# A helical minibinder against an Lrp/AsnC family regulator

The target is a bacterial transcriptional regulator of the Lrp/AsnC family.

Target sequence: MSDKIDDIDVRLLEILQKRGRMKRNELAERVGLTTPAVSERMRKMEEKGIIKGYGAVTDARKLHLDMTAFIFVISESSRFYPSIIRQAENEVEIQECHAITGGGSHLLKVRTRNTASLEKLLGRIQSWQGVLSTRTNIVLSSPKETTAVTLAHLKNRQKEDE

The site lies where a helix runs beside a strand. The target's helix presents T115, E119, L122, G123 and Q126, and its strand runs through T134, R135, T136 and I138 toward a loop carrying L140 and S141. Target residues R61, D66 and M67 border this surface. The binder is a 78-residue minibinder with two helices.

Starting sequence: SNVTPEELAQYLAEARGIFNRMAARVEELKGIWQRSASSQEKEDAAREIGEIIAAFDAIWLKGRDMFVKLRRQIAAAQ

Structure prediction before any mutation:
């Protein structure tokens, strides 16, 4: 199966993770291809789900979401996990929900307007069926926060596959 | 044993006190952490925030036995 991405695809991804609005003709110039060739490569990566979509990356604090926290959910048992996940999905202030190892079942990343809204959200989470307790950490600063992933391990993969 | 009105009132007062501290103090401490040039002041602010949040998280544990007892009391009264 030849679904692997090549060095040109990696170069396109590097550019797009930083400047997702770059026009196809400028992308083509940077990678030494025609515009239709770039468009076809991007279409394939979208079809395969390598590119999941395009969205604006926003600054939550400039949008008045001044409170960020991580909440470790400690569940009574794993039978409640589907309910916990569904309730997390229904809370717009919950940005991420991860199943984790260690003393808890799930880790939530939340963004709320302020301390008062965090308090109300915590009250709701603590009332979810199956939640035994929570452990919450307030984020004081976020000096690094990015949607970009490293692509370094994918460079020159054809040589490694030899 | 049953939950008495006094025990319930004490739990609710404790919970309200924790909520009031969280509402009144955490924003102030975040401001101190942001603007302080002192490493010690930053550490003290972060520690106090952590204590307030831990108390809020822990209120469930303090109330769990009480909630179980209350459910039993209500069921037995029916």
């Amino acid at each position: 199966m030849s679904d692997k991405i090549d060095d040109i695809d990696v170069r396109l991804l590097e550019i797009l993770q930083k400047r997702g609005r770059m026009k196809r003709n400028e992308l083509a110039e940077r990678v030494g291809l025609t515009t239709p060739a770039v468009s076809e490569r991007m279409r394939k990566m979208e079809e395969k789900g390598i590119i999941k979509g395009y969205g604006a990356v926003t600054d939550a604090r400039k949008l008045h979401l001044d409170m960020t926290a991580f909440i470790f959910v400690i569940s009574e048992s794993s039978r409640f996990y589907p309910s916990i996940i569904r309730q997390a999905e229904n809370e717009v202030e919950i940005q991420e929900c991860h199943a984790i190892t260690g003393g808890g079942s799930h880790l939530l990343k939340v963004r709320t307007r302020n301390t008062a809204s965090l308090e109300k959200l915590l009250g709701r989470i603590q009332s979810w069926q199956g939640v035994l307790s929570t452990r919450t950490n307030i984020v004081l600063s976020s000096p690094k926060e990015t949607t970009a992933v490293t692509l370094a391990h994918l460079k020159n993969r054809q040589k490694e596959d030899e | 044993s049953n939950v008495t009105p006094e025990e319930l009132a004490q739990y609710l007062a404790e919970a309200r006190g924790i909520f009031n501290r969280m509402a009144a103090r955490v924003e102030e401490l975040k401001g101190i952490w942001q603007r302080s040039a002192s490493s010690q002041e930053k550490e003290d602010a972060a520690r106090e925030i952590g204590e307030i949040i831990a108390a809020f998280d822990a209120i469930w544990l303090k109330g769990r036995d009480m909630f179980v007892k209350l459910r039993r009391q209500i069921a037995a009264a029916q």

All structures and binding outcomes here are predicted, not measured. Each variant is made from, and compared with, the parent sequence, meaning the best design up to that point. The starting design has no reliable placement on the target.

## Along the two binder helices

According to the prediction, the W33->L variant binds worse than the parent sequence. The edit trades a broad aromatic ring on the binder's first helix for a smaller aliphatic group. Neither design is placed reliably, so contacts cannot explain the loss.

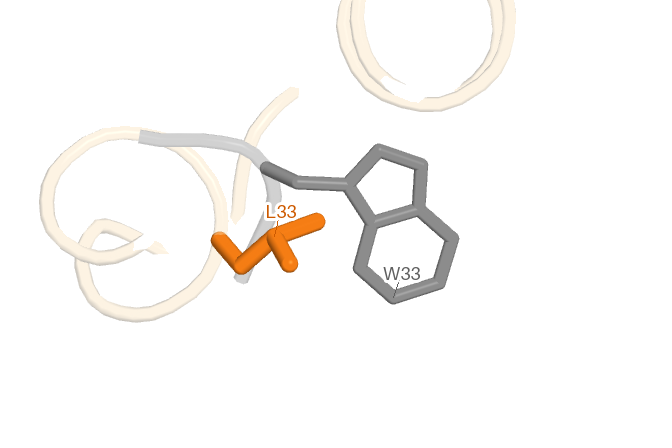
W33->L is shown with the old binder laid onto the new pose, the old side chain gray and the new one orange, while target residues, otherwise blue, are too distant to be drawn. These views use one predicted model apiece and draw its polar contacts as dashes; the text goes by what most predictions agree on, which may be fewer bonds.

The modelled interaction of the A23->Q variant keeps about the strength of the parent sequence. A longer, polar side chain on the first helix leaves the binder's placement just as uncertain, and A23 stays.

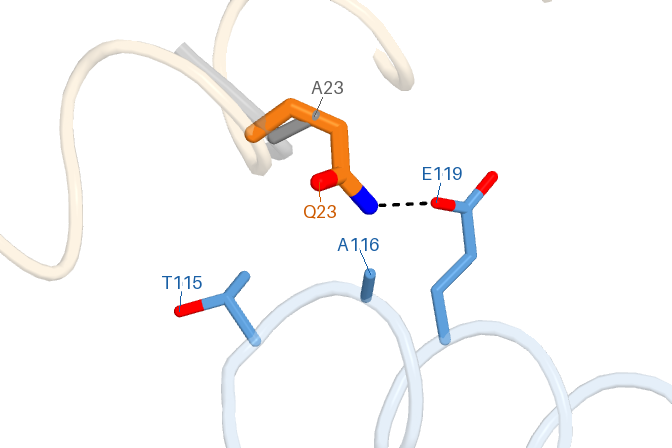
A23->Q is shown with target residues T115, A116 and E119.

The K30->Y edit is predicted to hurt binding. It replaces a flexible, positively charged side chain on the first helix with a neutral ring. Without a trustworthy pose for either design, the cause remains open.

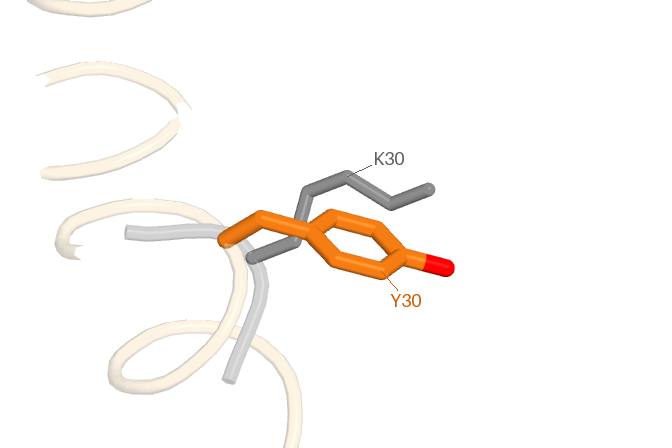
K30->Y is shown with the old binder laid onto the new pose and no target residue near enough to draw.

The I74->L variant, modelled with the target, appears to be a weaker binder. The edit moves a side-chain branch point near the end of the binder's second helix. Again there are no dependable contacts to read, and the starting design remains the parent sequence.

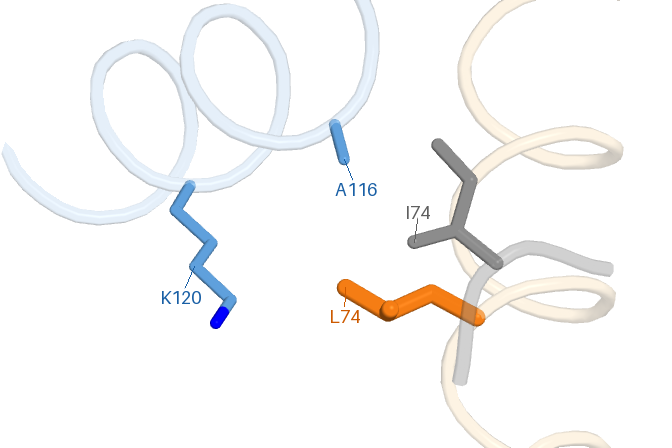
I74->L is shown with target residues A116 and K120, the old binder laid onto the new pose.

## The target's strand and neighbouring helix

Variant D57->E is predicted to enhance affinity. With aspartate at this second-helix position, the binder has no settled placement. With glutamate it does: E57 hydrogen bonds to the target's T134 and T136, including the backbone of T136, and lies against T134 and R135. The charge is unchanged, so the likely difference is reach, with an extra methylene bringing the carboxylate to the strand's hydrogen-bond donors. The edit is carried forward.

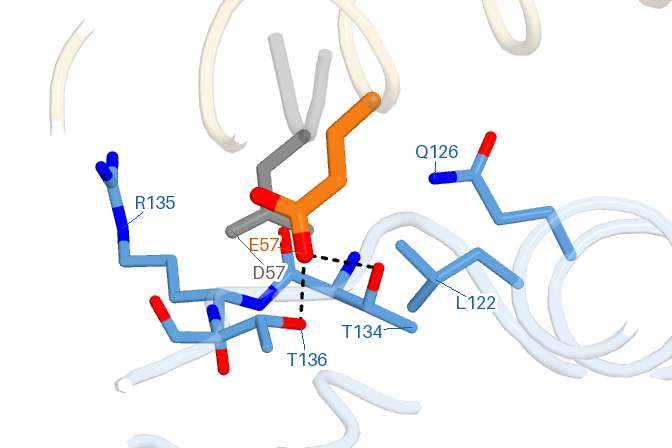
D57->E is shown with target residues L122, Q126, T134, R135 and T136.

In the prediction, the W60->L variant binds better than the parent sequence. On the second helix, W60 hydrogen bonds to the side chain and backbone of target E119 and rests against E119 and G123. Leucine gives up the hydrogen bonds, keeps the packing and adds target L122. A salt bridge from binder R16 to target E119 also disappears in this model.

Because glycine has no side chain, target G123 leaves a shallow hollow on the helix, and leucine plausibly fits there beside L122 more easily than tryptophan does. A good nonpolar fit can outweigh polar contacts, for which water competes. L60 joins E57 in the parent sequence.

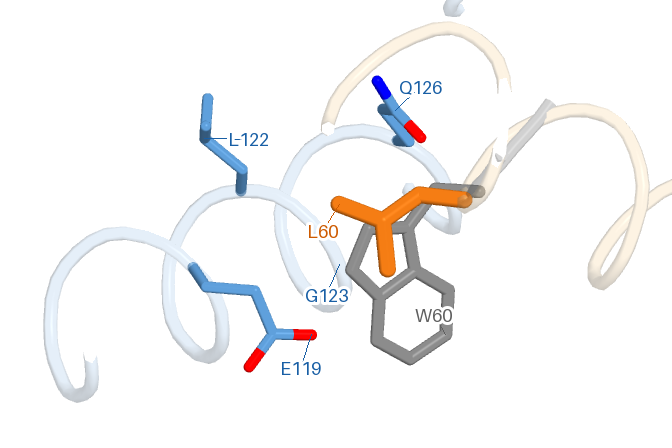
W60->L is shown with target residues E119, L122, G123 and Q126.

## Around target I138 and M67

The computed interaction of the I49->L variant loses a great deal of strength against the parent sequence. On the second helix, I49 sits against target I138, whereas leucine only grazes target L140. Binder E27 also loses its hydrogen bond to the backbone of target T115. Isoleucine and leucine are isomers, so the result suggests that shape matters here beyond size or hydrophobicity. I49 stays.

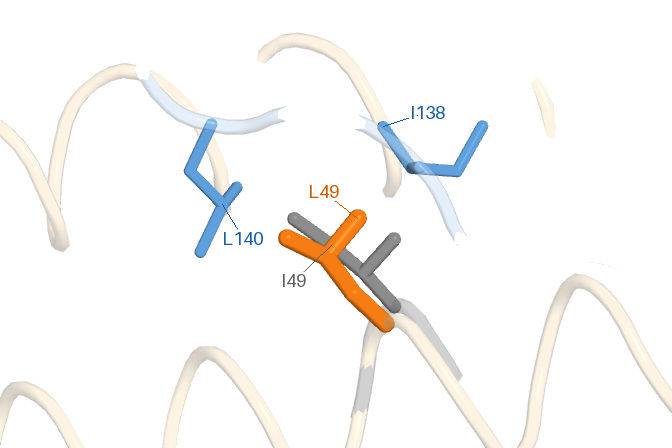
I49->L is shown with target residues I138 and L140.

The K30->M edit is expected to hurt binding. Lysine hydrogen bonds to the backbone of target D66, while methionine lies against target M67 and I138. Packing shifts elsewhere too. Binder M22 gains target E119 as binder L60 loses it, binder E27 replaces A23 against target T115, and binder F56 moves from target T115 to L122. The new nonpolar contacts apparently do not repay the lost hydrogen bond and the rearrangement, and K30 is retained.

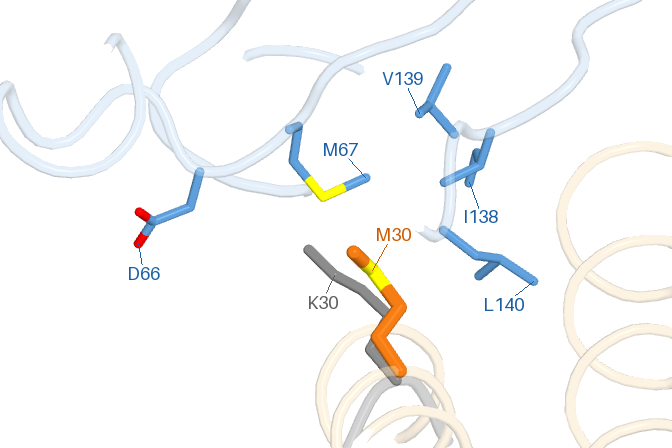
K30->M is shown with target residues D66, M67, I138, V139 and L140.

## The binder's second helix at the centre of the site

Modelled in complex with the target, the F56->M variant appears to be a far stronger binder. Phenylalanine touches target T115 and E119, and methionine touches only E119, so the contacts alone do not explain the gain. One possibility is that a slim, flexible chain lets the helices settle together where a rigid ring does not. The parent sequence now carries M56, E57 and L60.

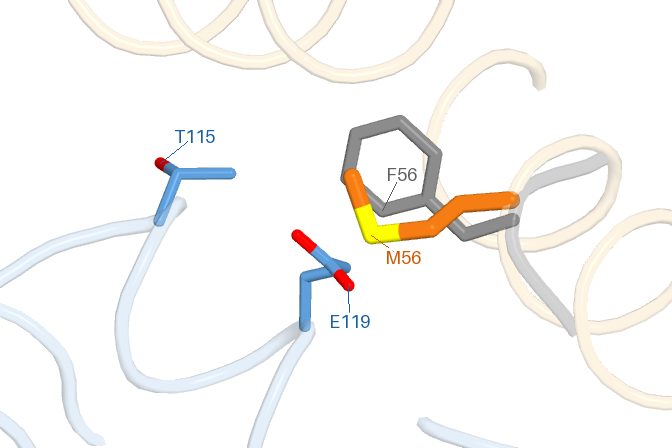
F56->M is shown with target residues T115 and E119.

Variant M56->Y is predicted to lower affinity sharply. Tyrosine keeps the contact with target E119 and adds L122, but its neighbours shift. Binder F19 and L60 come off target E119, and binder A23 comes off target T115. Binder M22 takes up both of those target residues, and L60 gains target Q126. Together with the phenylalanine result, this suggests that a ring here disturbs the surrounding fit. M56 stays.

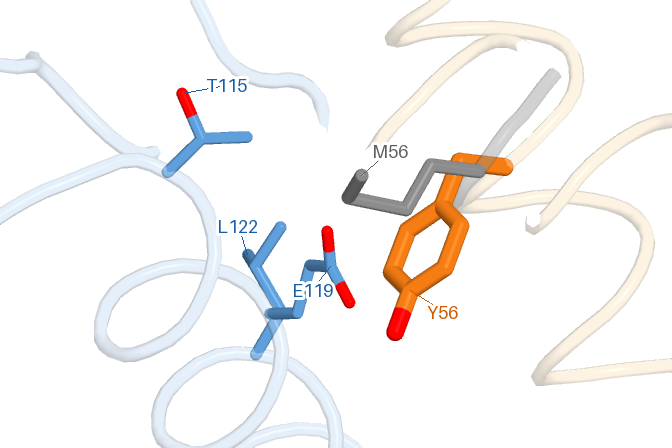
M56->Y is shown with target residues T115, E119 and L122.

According to the prediction, the E57->R variant binds far worse than the parent sequence. Glutamate lies along target T134, R135 and T136, hydrogen bonding to the threonines and to the backbone of R135 and T136, while its own backbone bonds to target Q126. With arginine, the binder can no longer be placed reliably. Arginine's side chain donates hydrogen bonds where glutamate's accepts them, and its positive charge may also be unwelcome near target R135. The edit is dropped.

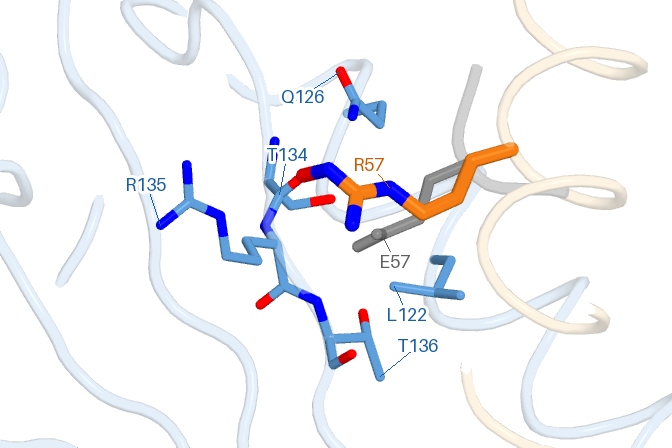
E57->R is shown with target residues L122, Q126, T134, R135 and T136.

The modelled interaction of the L60->E variant is much weaker than that of the parent sequence. Leucine's packing against target E119, L122 and G123 gives way to a carboxylate close to that of E119. Repulsion and lost nonpolar contact probably both contribute, and L60 stays. The side chain that suits position 57 meets very different chemistry just one helical turn away.

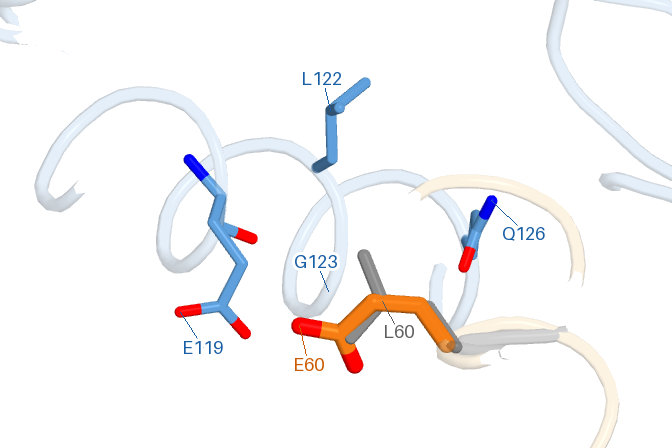
L60->E is shown with target residues E119, L122, G123 and Q126.

## The binder's first helix beside target T115 and E119

The F19->N edit is predicted to hurt binding badly. Phenylalanine rests against target E119, which the smaller, polar asparagine hardly reaches. Binder A23 loses its packing on target T115 and binder E27 loses a hydrogen bond to it, although binder M56 gains target L122. Even a charged residue such as glutamate offers methylene groups to pack against, and the ring may use these to steady the first helix. F19 is retained.

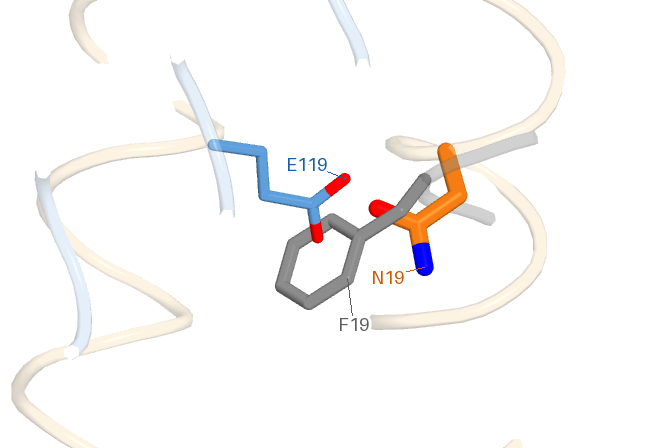
F19->N is shown with target residue E119.

The E27->D variant, modelled with the target, seems about the same as a binder. Glutamate hydrogen bonds to both the side chain and the backbone of target T115. Aspartate keeps the side-chain bond, and binder K30 gains contact with target M67. The length of the acid seems to matter less here than at position 57. With no clear gain, the parent sequence keeps E27.

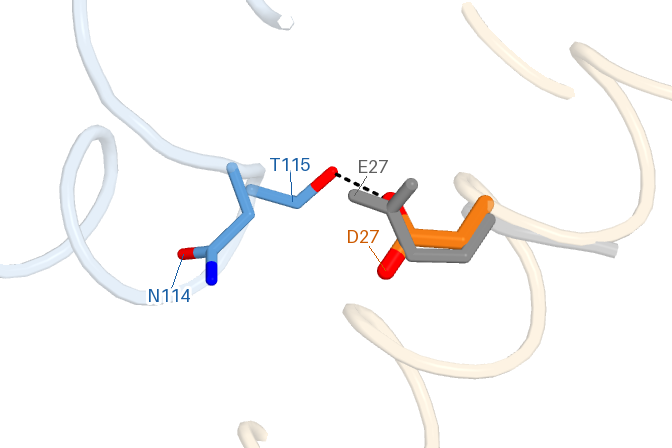
E27->D is shown with target residues N114 and T115.

## From target E119 across the strand to D66

Variant M56->R is computed to lower affinity greatly. Methionine lies against target E119, and arginine might look like a natural salt-bridge partner for that residue, yet the variant has no dependable pose. There are no new contacts to interpret, but a long, charged group may be hard to accommodate between the helices. M56 remains.

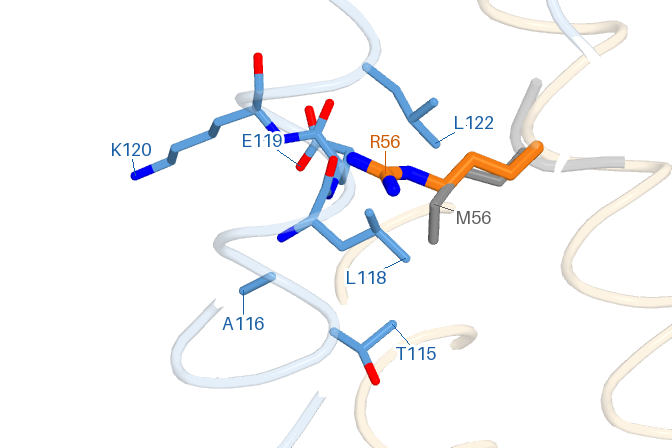
M56->R is laid onto the earlier design's pose, with target residues including T115, L118, E119 and L122.

By prediction, the E57->P variant binds far worse than the parent sequence. Glutamate's network along the target strand gives way to an uncertain placement. Proline has no side-chain hydrogen-bonding group and lacks the backbone NH that a helix needs, so it may harm both the interface and the binder's fold. It is not carried forward.

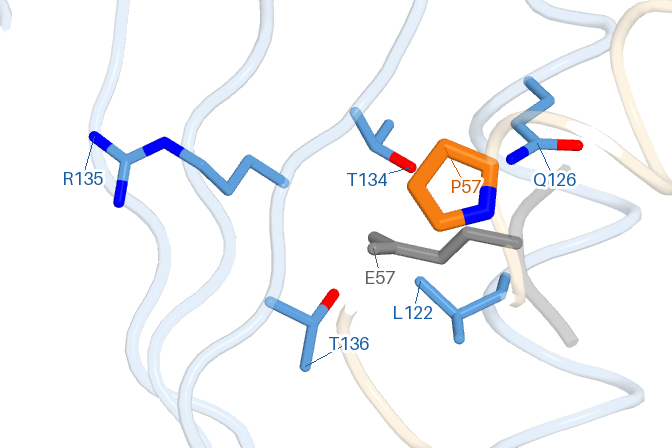
E57->P is laid onto the earlier design's pose, with target residues L122, Q126, T134, R135 and T136.

The predicted interaction of the E57->H variant loses much strength against the parent sequence. Like glutamate, histidine lies along the target strand and hydrogen bonds to T134 and T136. It also touches target L122 and bonds to Q126. However, the bond to the backbone of target R135 is replaced by one to that of T134, and binder L61 loses its packing on target Q126.

These modest differences do not readily explain so large a drop. Taken together, the variants at position 57 suggest a need for a carboxylate at glutamate's reach, and E57 stays.

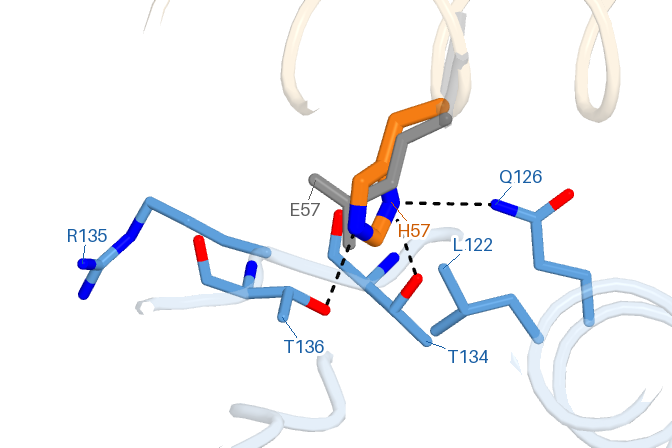
E57->H is shown with target residues L122, Q126, T134, R135 and T136.

The K30->L edit is expected to hurt binding. In the parent sequence, lysine sits near the like charge of target R61 but hydrogen bonds to the backbone of target D66. Leucine removes both features and only brushes target M67 and L140, while binder E57 gains contact with target L122. Tyrosine, methionine and leucine all lack lysine's amine, so its hydrogen bond is plausibly worth more than the nearby repulsion costs. K30 is kept.

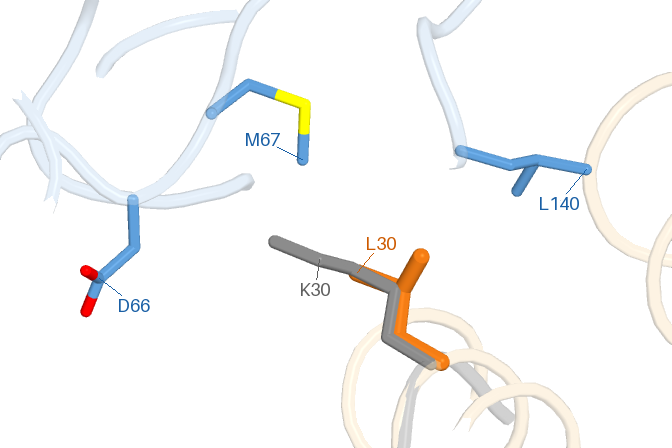
K30->L is shown with target residues D66, M67 and L140.

## The whole interface

The best design of the series is F56->M/D57->E/W60->L, which is predicted to bind far better than the start and has a confidently modelled interface.

Final sequence: SNVTPEELAQYLAEARGIFNRMAARVEELKGIWQRSASSQEKEDAAREIGEIIAAMEAILLKGRDMFVKLRRQIAAAQ

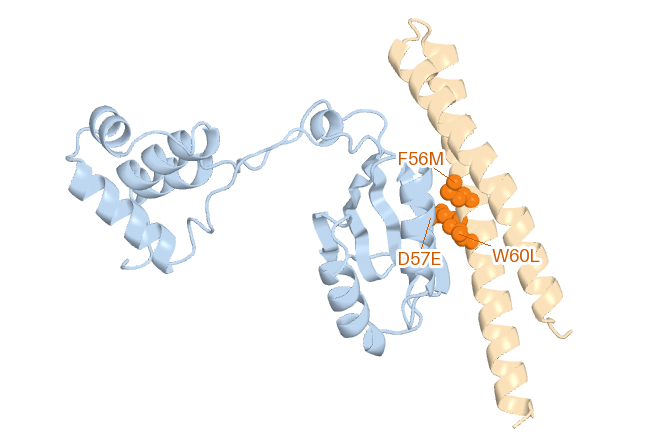
The final complex is shown with the target pale blue, the binder pale orange and the side chains of F56->M/D57->E/W60->L as orange spheres.

Along the target's strand, the predictions favor a glutamate at binder position 57 to hydrogen bond with T134 through T136, and an isoleucine at 49 to meet I138. Against the target's helix they favor nonpolar side chains of particular shapes: phenylalanine at 19, flexible methionine at 56 and leucine at 60. At the edges they favor lysine at 30 for the backbone of target D66, and accept either acid at 27 for target T115.

In the final model, binder W33 also covers target L140 and S141, and binder R16 again forms a salt bridge with target E119. Binder V26, I53, L61 and R64 make further contacts, though no variant tests them.

The predictions argue against an aromatic ring or arginine at binder position 56, tryptophan or a negative charge at 60, and a shorter acid, arginine, histidine or proline at 57. They also disfavor a small polar residue at 19, leucine at 33 or 49, and trading the lysine at 30 for hydrophobic contact.